Researcher: The target is small ribosomal subunit protein bS16 from Pseudomonas syringae pv. syringae: MLTIRLALGGSKKRPFYHLTVTDSRNARDGSHKEQVGFFNPVARGQEIRLSVNEERVNYWLSVGAQTSERVAQLLKEHNKTKAAA

The starting binder is a nanobody: EVQLVESGGGLVQPGGSLRLSCAASGRTSSIIYEAWYRQAPGKGRELVAGILLGTSTLYADSVKGRFTISRDNAKNTLYLQMNSLRPEDTAVYYCVAFVVDDDSDDSFSAKQYTYWGQGTLVTVSS

Structure prediction before any mutation:
């Protein structure tokens, strides 16, 4: 099953996550397909908190990928920010 | 909790045009992704076009330049404008929505659900 999930990046002092498409069903070593965005929970100042590559997310959802609960909420948050703008 | 109702299918000659509509009702503010799929007789469902967050569009290669997906946010209605129709476009067309259901205040408990419409038949023949 293809899943869009958060993958840890950055450091313990500055946690940073990638929105990563993985295949969690079939192989441990073949799971990482593409990074389609990032989430910086400690963003400050002019730093971007949430970035979504919408074209690539569109593609993966269209071929049946699911989102983790965390990514699902981040996409909803992203959508609300766009609608309010 | 989202209901999808397709309309606009019918019989059309090759080279003609149709516009499909998919009216959404229920908790539509939680829709993050919408798409049109189609299923020709004896074949599996295939993606036709998708739209993410109401703006980012993607098309199957077979329909690029002929079909346009769009969304009217005020009416909660998804459209598929089909131009230059070919007999190969004959299929039942389905509307799909991905919805993030957040019945709680905790943003990390949201769940994604997929809803399908009933389908609308498009027949392209001379």
């Amino acid at each position: 099953m293809l899943t869009i999930r958060l993958a840890l990046g950055g450091s313990k002092k500055r946690p940073f996550y990638h929105l990563t498409v993985t295949d969690s069903r079939n192989a441990r070593d073949g799971s990482h397909k593409e990074q389609v965005g990032f989430f910086n929970p400690v963003a400050r100042g002019q730093e971007i908190r949430l970035s979504v590559n919408e074209e690539r997310v569109n593609y993966w959802l269209s071929v049946g990928a699911q989102t983790s609960e965390r990514v699902a909420q981040l996409l909803k948050e992203h959508n609300k920010t766009k609608a309010a703008a | 909790e989202v209901q999808l109702v397709e309309s606009g299918g019918g019989l059309v000659q090759p080279g003609g045009s149709l516009r499909l509509s998919c009216a959404a009702s229920g908790r539509t503010s939680s829709i993050i992704y919408e798409a049109w799929y189609r299923q020709a007789p004896g074949k599996g469902r295939e993606l036709v076009a998708g739209i993410l967050l109401g703006t980012s569009t993607l098309y199957a290669d077979s329909v690029k330049g002929r079909f346009t997906i769009s969304r009217d946010n005020a009416k909660n209605t998804l459209y598929l404008q089909m131009n230059s129709l070919r007999p190969e476009d004959t299929a039942v067309y389905y509307c799909v929505a991905f919805v993030v259901d957040d019945d709680s205040d905790d943003s990390f408990s949201a769940k994604q659900y997929t809803y399908w419409g009933q389908g609308t038949l498009v027949t392209v023949s001379s």

Where do they meet?

Modeller: Mostly on target helices, spanning Glu54 to Ser62 and Glu69 to Lys82. The binder's CDR1 and CDR2 reach both stretches, its framework meets target Ser62, and CDR3 lies mainly along target Thr67 to Lys76. Numbering is sequential along each chain, with no antibody scheme. All structures and binding effects here are computed estimates, not measurements.

Researcher: Can you tell me whether the binder mutation p.Leu52His damages the interface?

Modeller: Yes, binding is predicted to suffer. In CDR2, Leu52 rests against target Glu54, Val57 and Asn58. The histidine variant cannot be placed reliably, so its contacts are unknown, but a polar ring may be a poor substitute for leucine beside that valine. The starting sequence remains the working design.

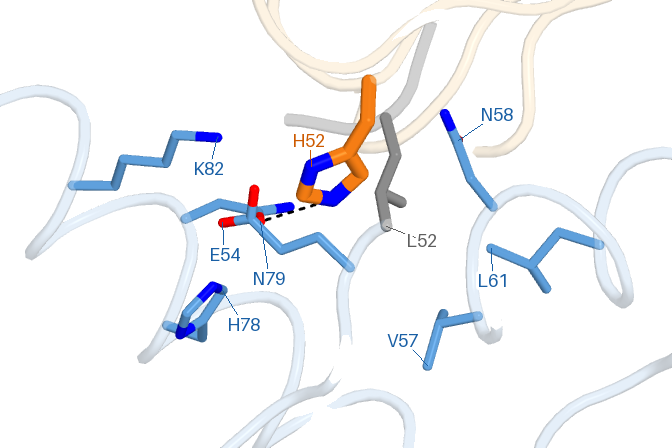
Binder p.Leu52His, with the old side chain gray, the new one orange, and target residues including Glu54, Val57 and Asn58 blue. These views use one predicted model apiece and draw its polar contacts as dashes; some don't hold up in repeat predictions, and the text doesn't count them.

Researcher: True or false: p.Tyr33Trp strengthens binding.

Modeller: True, predicted binding improves. Like tyrosine, tryptophan at this CDR1 position hydrogen-bonds to target Asn58 and lies against Leu61 and Ser62. It gives up packing against Asn58, which binder Leu58 now supplies. The broader indole ring may cover this helix surface better while still offering a hydrogen-bond donor. Trp33 joins the working design.

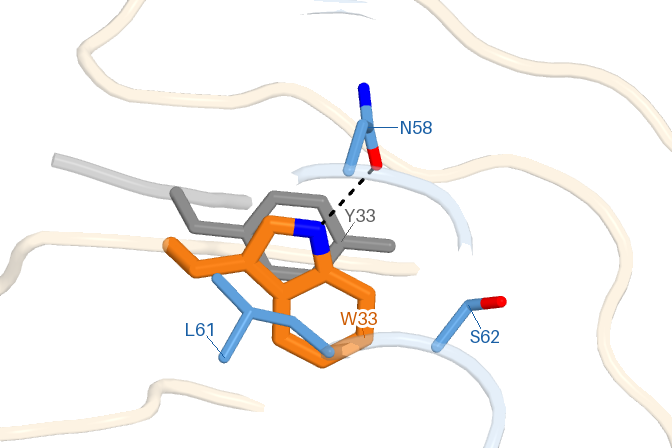
Binder p.Tyr33Trp with target Asn58, Leu61 and Ser62.

Researcher: Classify p.Phe108Leu as affinity-enhancing, affinity-reducing or neutral.

Modeller: Neutral, by prediction. In the working design, CDR3's Phe108 has no consistent target contact, and leucine only grazes target Arg70, so there seems little to gain or lose. Phe108 stays.

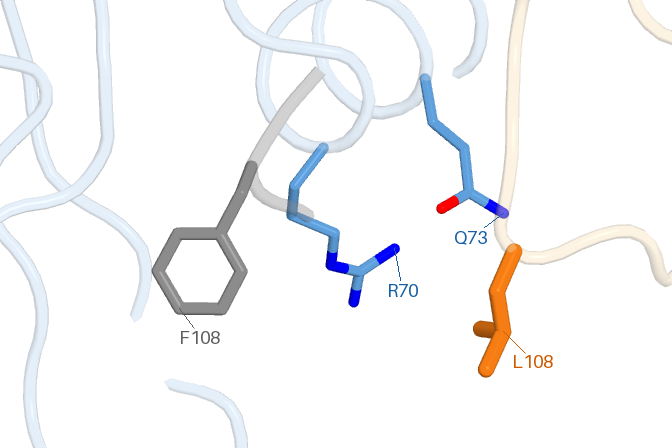
Binder p.Phe108Leu near target Arg70 and Gln73, with the old binder overlaid on the new pose.

Researcher: Does p.Leu53Phe harm the interface?

Modeller: No, it is expected to benefit binding. Leu53 in CDR2 currently leans only on target Asn79, whereas phenylalanine also reaches Val52, Glu54, Leu75, His78 and Lys82. Its larger, flat ring plausibly fills the space between the helices more fully. Binder Ile31 also regains a backbone hydrogen bond to target Asn79. Phe53 is carried forward.

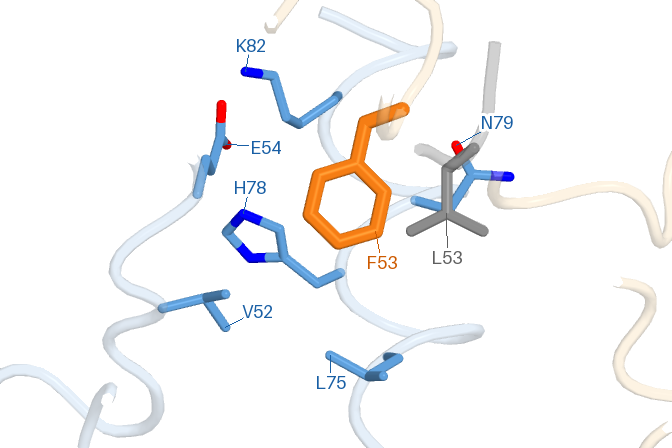
Binder p.Leu53Phe among target Val52, Glu54, Leu75, His78, Asn79 and Lys82.

Researcher: True or false: p.Ser56Thr tightens binding.

Modeller: False; modelled binding is essentially unchanged. Either CDR2 residue sits against target Glu54 and makes a backbone hydrogen bond to Asn58. Threonine adds a hydrogen bond to target Glu54 and packing against Glu55, while binder Phe53 loses target Val52. The extra contacts bring no clear advantage, and Ser56 stays after this round.

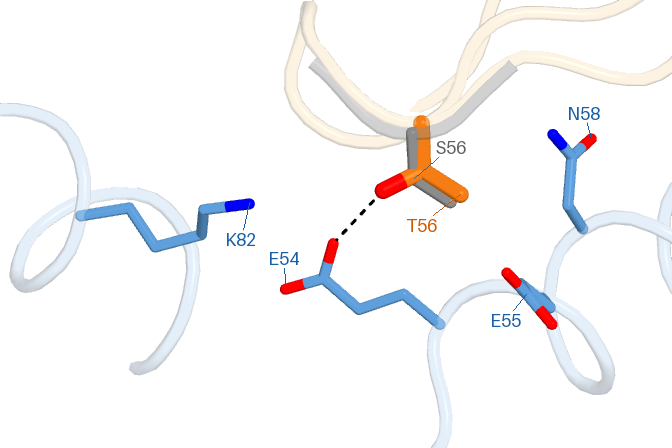
Binder p.Ser56Thr with target Glu54, Glu55, Asn58 and Lys82.

Researcher: How would you classify p.Phe53Leu + p.Val99Thr + p.Ser107Pro + p.Gln112Thr?

Modeller: Strongly affinity-reducing in the prediction. Leucine at binder position 53 loses target Val52, Leu75 and Lys82. In CDR3, Gln112 hydrogen-bonds to target Thr67, including its backbone, but the shorter threonine only brushes that loop. Binder positions 99 and 107 contribute little contact either way. Binder Ile31 and Ile32 also lose target Asn79, and binder Ala110 loses target Gln73. The mutations at 53 and 112 are the likeliest causes, though this round cannot separate them. None is kept.

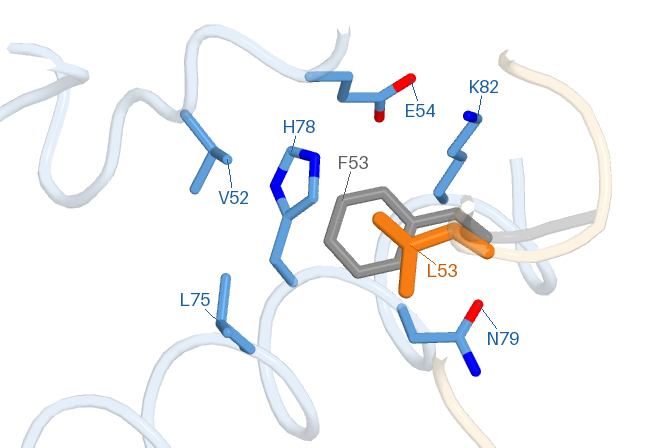
Binder p.Phe53Leu with target residues including Val52, Leu75 and Lys82.

Researcher: Would p.Ile31Val damage the interface?

Modeller: No, binding is predicted to hold. This CDR1 residue hydrogen-bonds to target Asn79 through its backbone, which valine also does, so trimming the side chain probably matters little. Ile31 is retained.

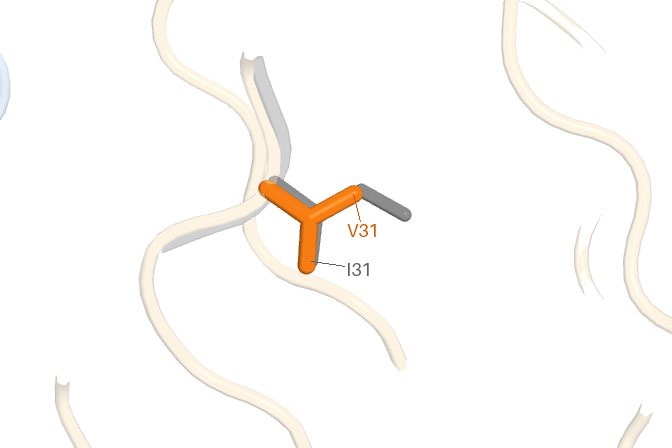
Close-up of binder p.Ile31Val, with no target residue near enough to draw.

Researcher: True or false: p.Ala110Asn improves binding.

Modeller: False; computed binding stays about level. Ala110 in CDR3 nestles against target Ala72 and Gln73. Asparagine keeps Gln73 but exchanges Ala72 for a hydrogen bond to target Lys76, and binder Gly50 gains a backbone hydrogen bond to target Asn58. New polar bonds may merely repay the cost of displacing water. Ala110 stays.

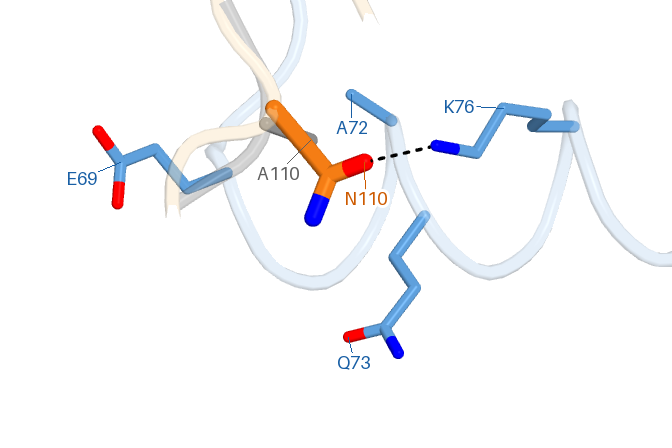
Binder p.Ala110Asn with target Glu69, Ala72, Gln73 and Lys76.

Researcher: Classify the effect of p.Ser56Thr + p.Phe98Ile + p.Ser104Glu + p.Ser107Pro on affinity.

Modeller: Affinity-enhancing, as modelled. Thr56 again adds a hydrogen bond to target Glu54 and packing against Glu55. In CDR3, Ile98 meets target Leu61 as phenylalanine does, position 104 still has no stable partner, and position 107 still skims target Gln73. Binder Phe53 and Gln112 lose packing against target Val52 and Thr67, respectively. Thr56 alone makes little difference, and the contacts do not explain the gain. All four enter the working design together.

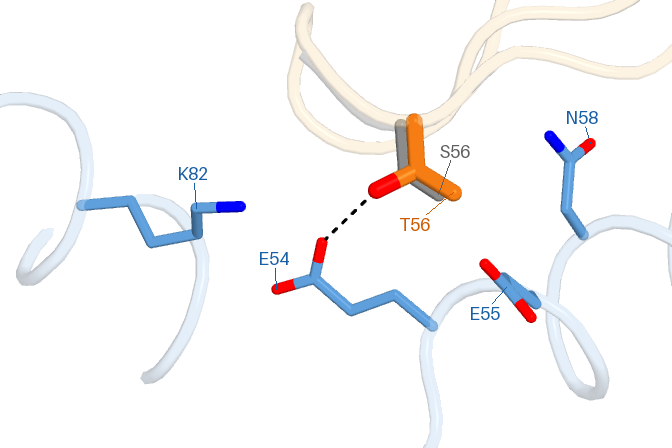
Binder p.Ser56Thr beside target Glu54, Glu55, Asn58 and Lys82.

Researcher: Does p.Phe53Leu + p.Leu58Asp + p.Pro107Gln + p.Gln112Leu hurt the interface?

Modeller: Yes, predicted binding suffers badly. No dependable arrangement emerges, so only the old contacts offer clues. The binder gives up the Phe53 ring, puts a charge where Leu58 lies against target Asn58 and Tyr59, and removes the Gln112 amide that can bond to target Thr67. Binder Pro107 has only marginal contact to lose. Blame cannot be divided, and the set is dropped.

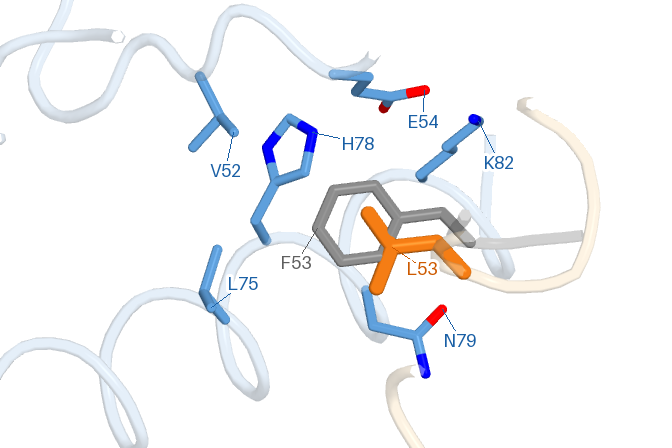
Binder p.Phe53Leu with target residues including Glu54, Leu75 and His78.

Researcher: True or false: p.Asp105Gly strengthens binding.

Modeller: False; expected binding is much the same. Neither residue at this CDR3 position engages the target steadily, which may be why removing the charge is tolerated. Asp105 remains.

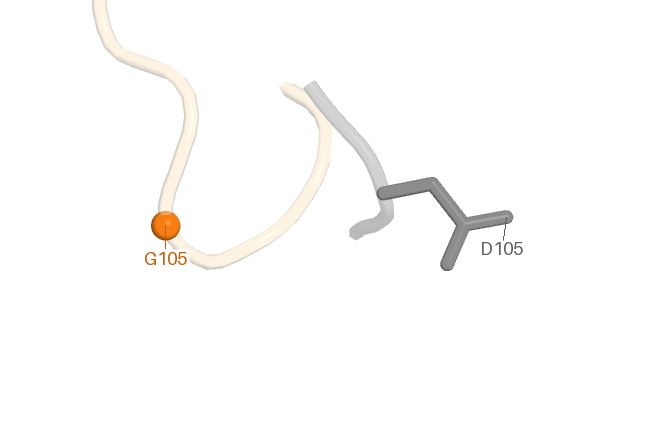
Binder p.Asp105Gly, with the old binder overlaid on the new pose and no target residue close enough to show.

Researcher: On the present working design, is p.Phe108Leu enhancing, reducing or neutral?

Modeller: Again neutral for predicted affinity. Phe108 now brushes target Glu69 and Gln73, and leucine adds only a glancing contact with Arg70. The position looks peripheral, and the mutation is not adopted.

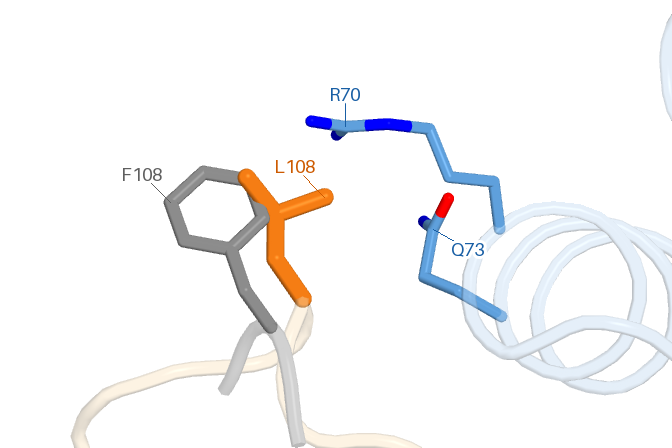
Binder p.Phe108Leu with target Arg70 and Gln73.

Researcher: Can you tell me whether p.Gly50Val + p.Leu52Ile + p.Val100Leu + p.Ala110Tyr damages the interface?

Modeller: Yes, modelled binding is far weaker. In CDR2, Val50 presses on target Asn58, which glycine hardly reaches, and Ile52 loses target Glu54. In CDR3, Leu100 trades target Lys76 for Leu75, while Tyr110 reaches Lys76. Binder Asp102 loses its salt bridge to that lysine. New contacts from binder Ser30, Trp33 and Gln112 do not compensate. Added bulk and altered branching may disturb a close fit, but no single mutation is isolated. The working design stands.

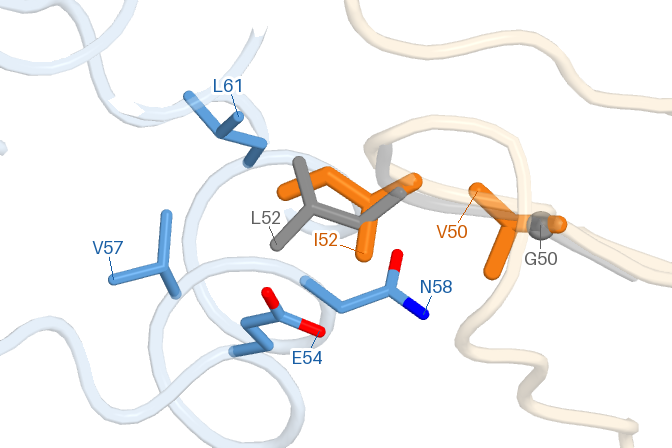
Binder p.Gly50Val + p.Leu52Ile with target Glu54, Val57, Asn58 and Leu61.

Researcher: True or false: p.Thr28Ile + p.Trp33Tyr + p.Phe53Leu + p.Ile98Lys improves binding.

Modeller: False; computed binding gets much weaker. Tyr33 here lacks the hydrogen bond to target Asn58, and Leu53 loses target Leu75 and Lys82. Lys98 only skims target Leu61 and Ala65, whereas isoleucine makes hydrophobic contact with Leu61. Position 28 in CDR1 stays unengaged. Binder Ile32 loses target Asn79, though binder Gly50 gains a backbone bond to target Asn58. Undoing two individually favorable mutations probably contributes, and the lysine's charge may too. None is carried forward.

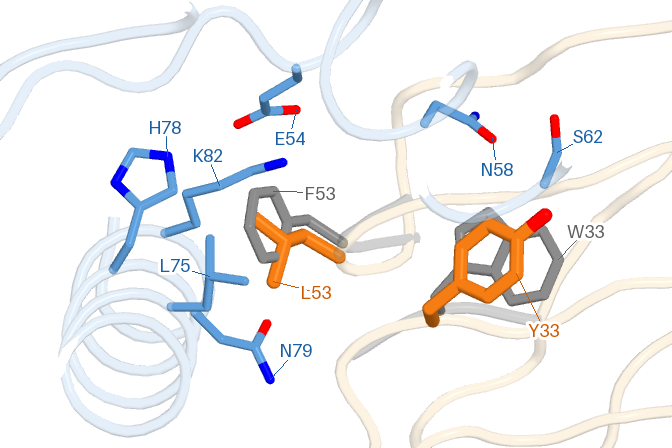
Binder p.Trp33Tyr + p.Phe53Leu with target residues including Asn58, Ser62, Leu75 and Lys82.

Researcher: How does p.Ile31Thr + p.Leu52Lys + p.Phe53Trp + p.Val100Leu classify?

Modeller: As sharply affinity-reducing, by prediction. The variant has no trustworthy placement from which to read contacts. Lys52 may bring an unwelcome charge beside target Val57, and Trp53 may be too large for phenylalanine's space. Effects at binder position 31, beside target Asn79, or position 100, against target Ala72 and Lys76, cannot be excluded. The set is discarded.

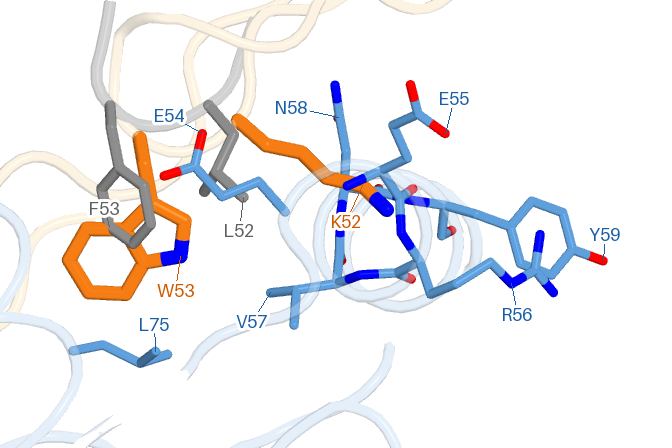
Binder p.Leu52Lys + p.Phe53Trp overlaid on the earlier design's pose, with target Glu54 through Tyr59 and Leu75.

Researcher: Does p.Ser29Thr weaken the interface?

Modeller: No, binding is expected to hold. Both side chains make only faint contact from CDR1 to target Asn79, so the extra methyl group seems to have little to do. Ser29 stays.

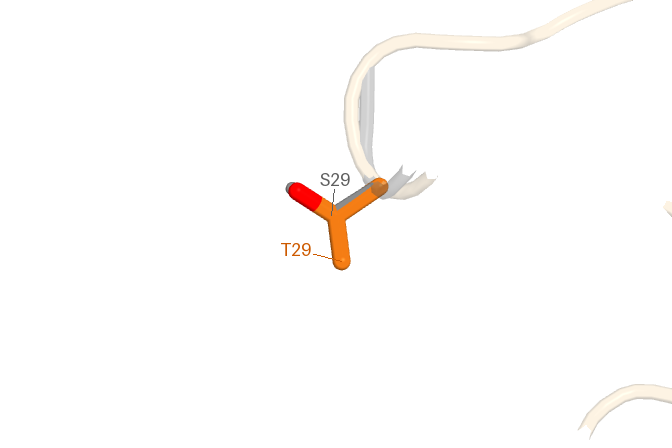
Close-up of binder p.Ser29Thr, with no target residue within drawing range.

Researcher: True or false: p.Leu58Tyr strengthens binding.

Modeller: False; predicted binding gets weaker. Both CDR2 side chains lie against target Asn58 and Tyr59, and binder Gly50 even gains a backbone hydrogen bond to that asparagine. The contacts leave the decline unexplained. Leu58 is kept.

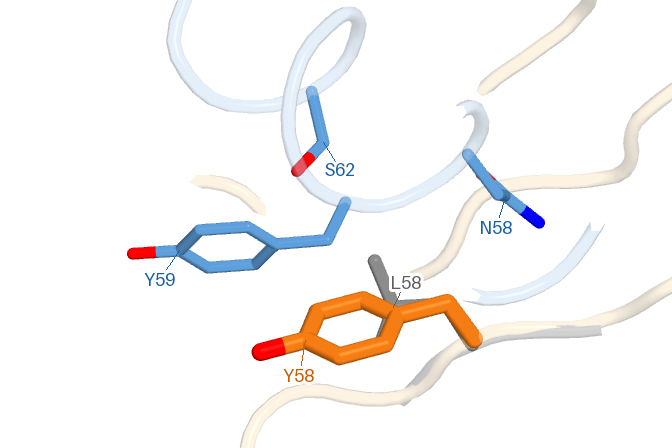
Binder p.Leu58Tyr with target Asn58, Tyr59 and Ser62.

Researcher: Which design comes out best overall?

Modeller: The one carrying p.Tyr33Trp + p.Leu53Phe + p.Ser56Thr + p.Phe98Ile + p.Ser104Glu + p.Ser107Pro. It is predicted to bind far better than the start, with moderate confidence in the modelled interface. Its sequence is: EVQLVESGGGLVQPGGSLRLSCAASGRTSSIIWEAWYRQAPGKGRELVAGILFGTTTLYADSVKGRFTISRDNAKNTLYLQMNSLRPEDTAVYYCVAIVVDDDEDDPFSAKQYTYWGQGTLVTVSS

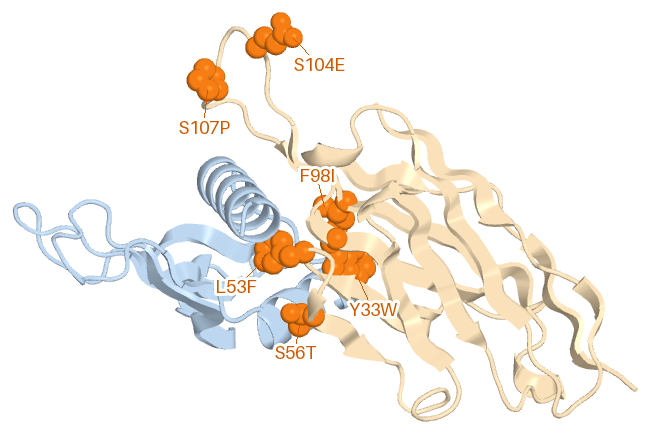
The whole final complex, with the target pale blue, the binder pale orange and side chains that differ from the start as orange spheres.

Researcher: What does this target want from a binder?

Modeller: The predictions favor well-fitted aromatic rings against its helices. The clearest evidence is for binder Trp33, which covers target Leu61 and Ser62 while bonding to Asn58, and binder Phe53, which spans from target Glu54 to Leu75, His78, Asn79 and Lys82. Beside them, leucine is preferred to histidine at binder position 52 and to tyrosine at 58.

Less directly, they favor keeping a hydrophobic residue at binder position 98 against target Leu61, an acid at 102 paired with target Lys76, and glutamine at 112 reaching target Thr67. That evidence comes from combined mutations, just as binder Thr56, Ile98, Glu104 and Pro107 are supported only as a group.

They argue against shrinking binder Phe53 and, more tentatively, against enlarging it, placing charges at binder positions 52, 58 or 98, or adding bulk at 50, 100 and 110 together. The single mutations at binder positions 29, 31, 105 and 108, whose side chains scarcely engage the target, offer no predicted gain.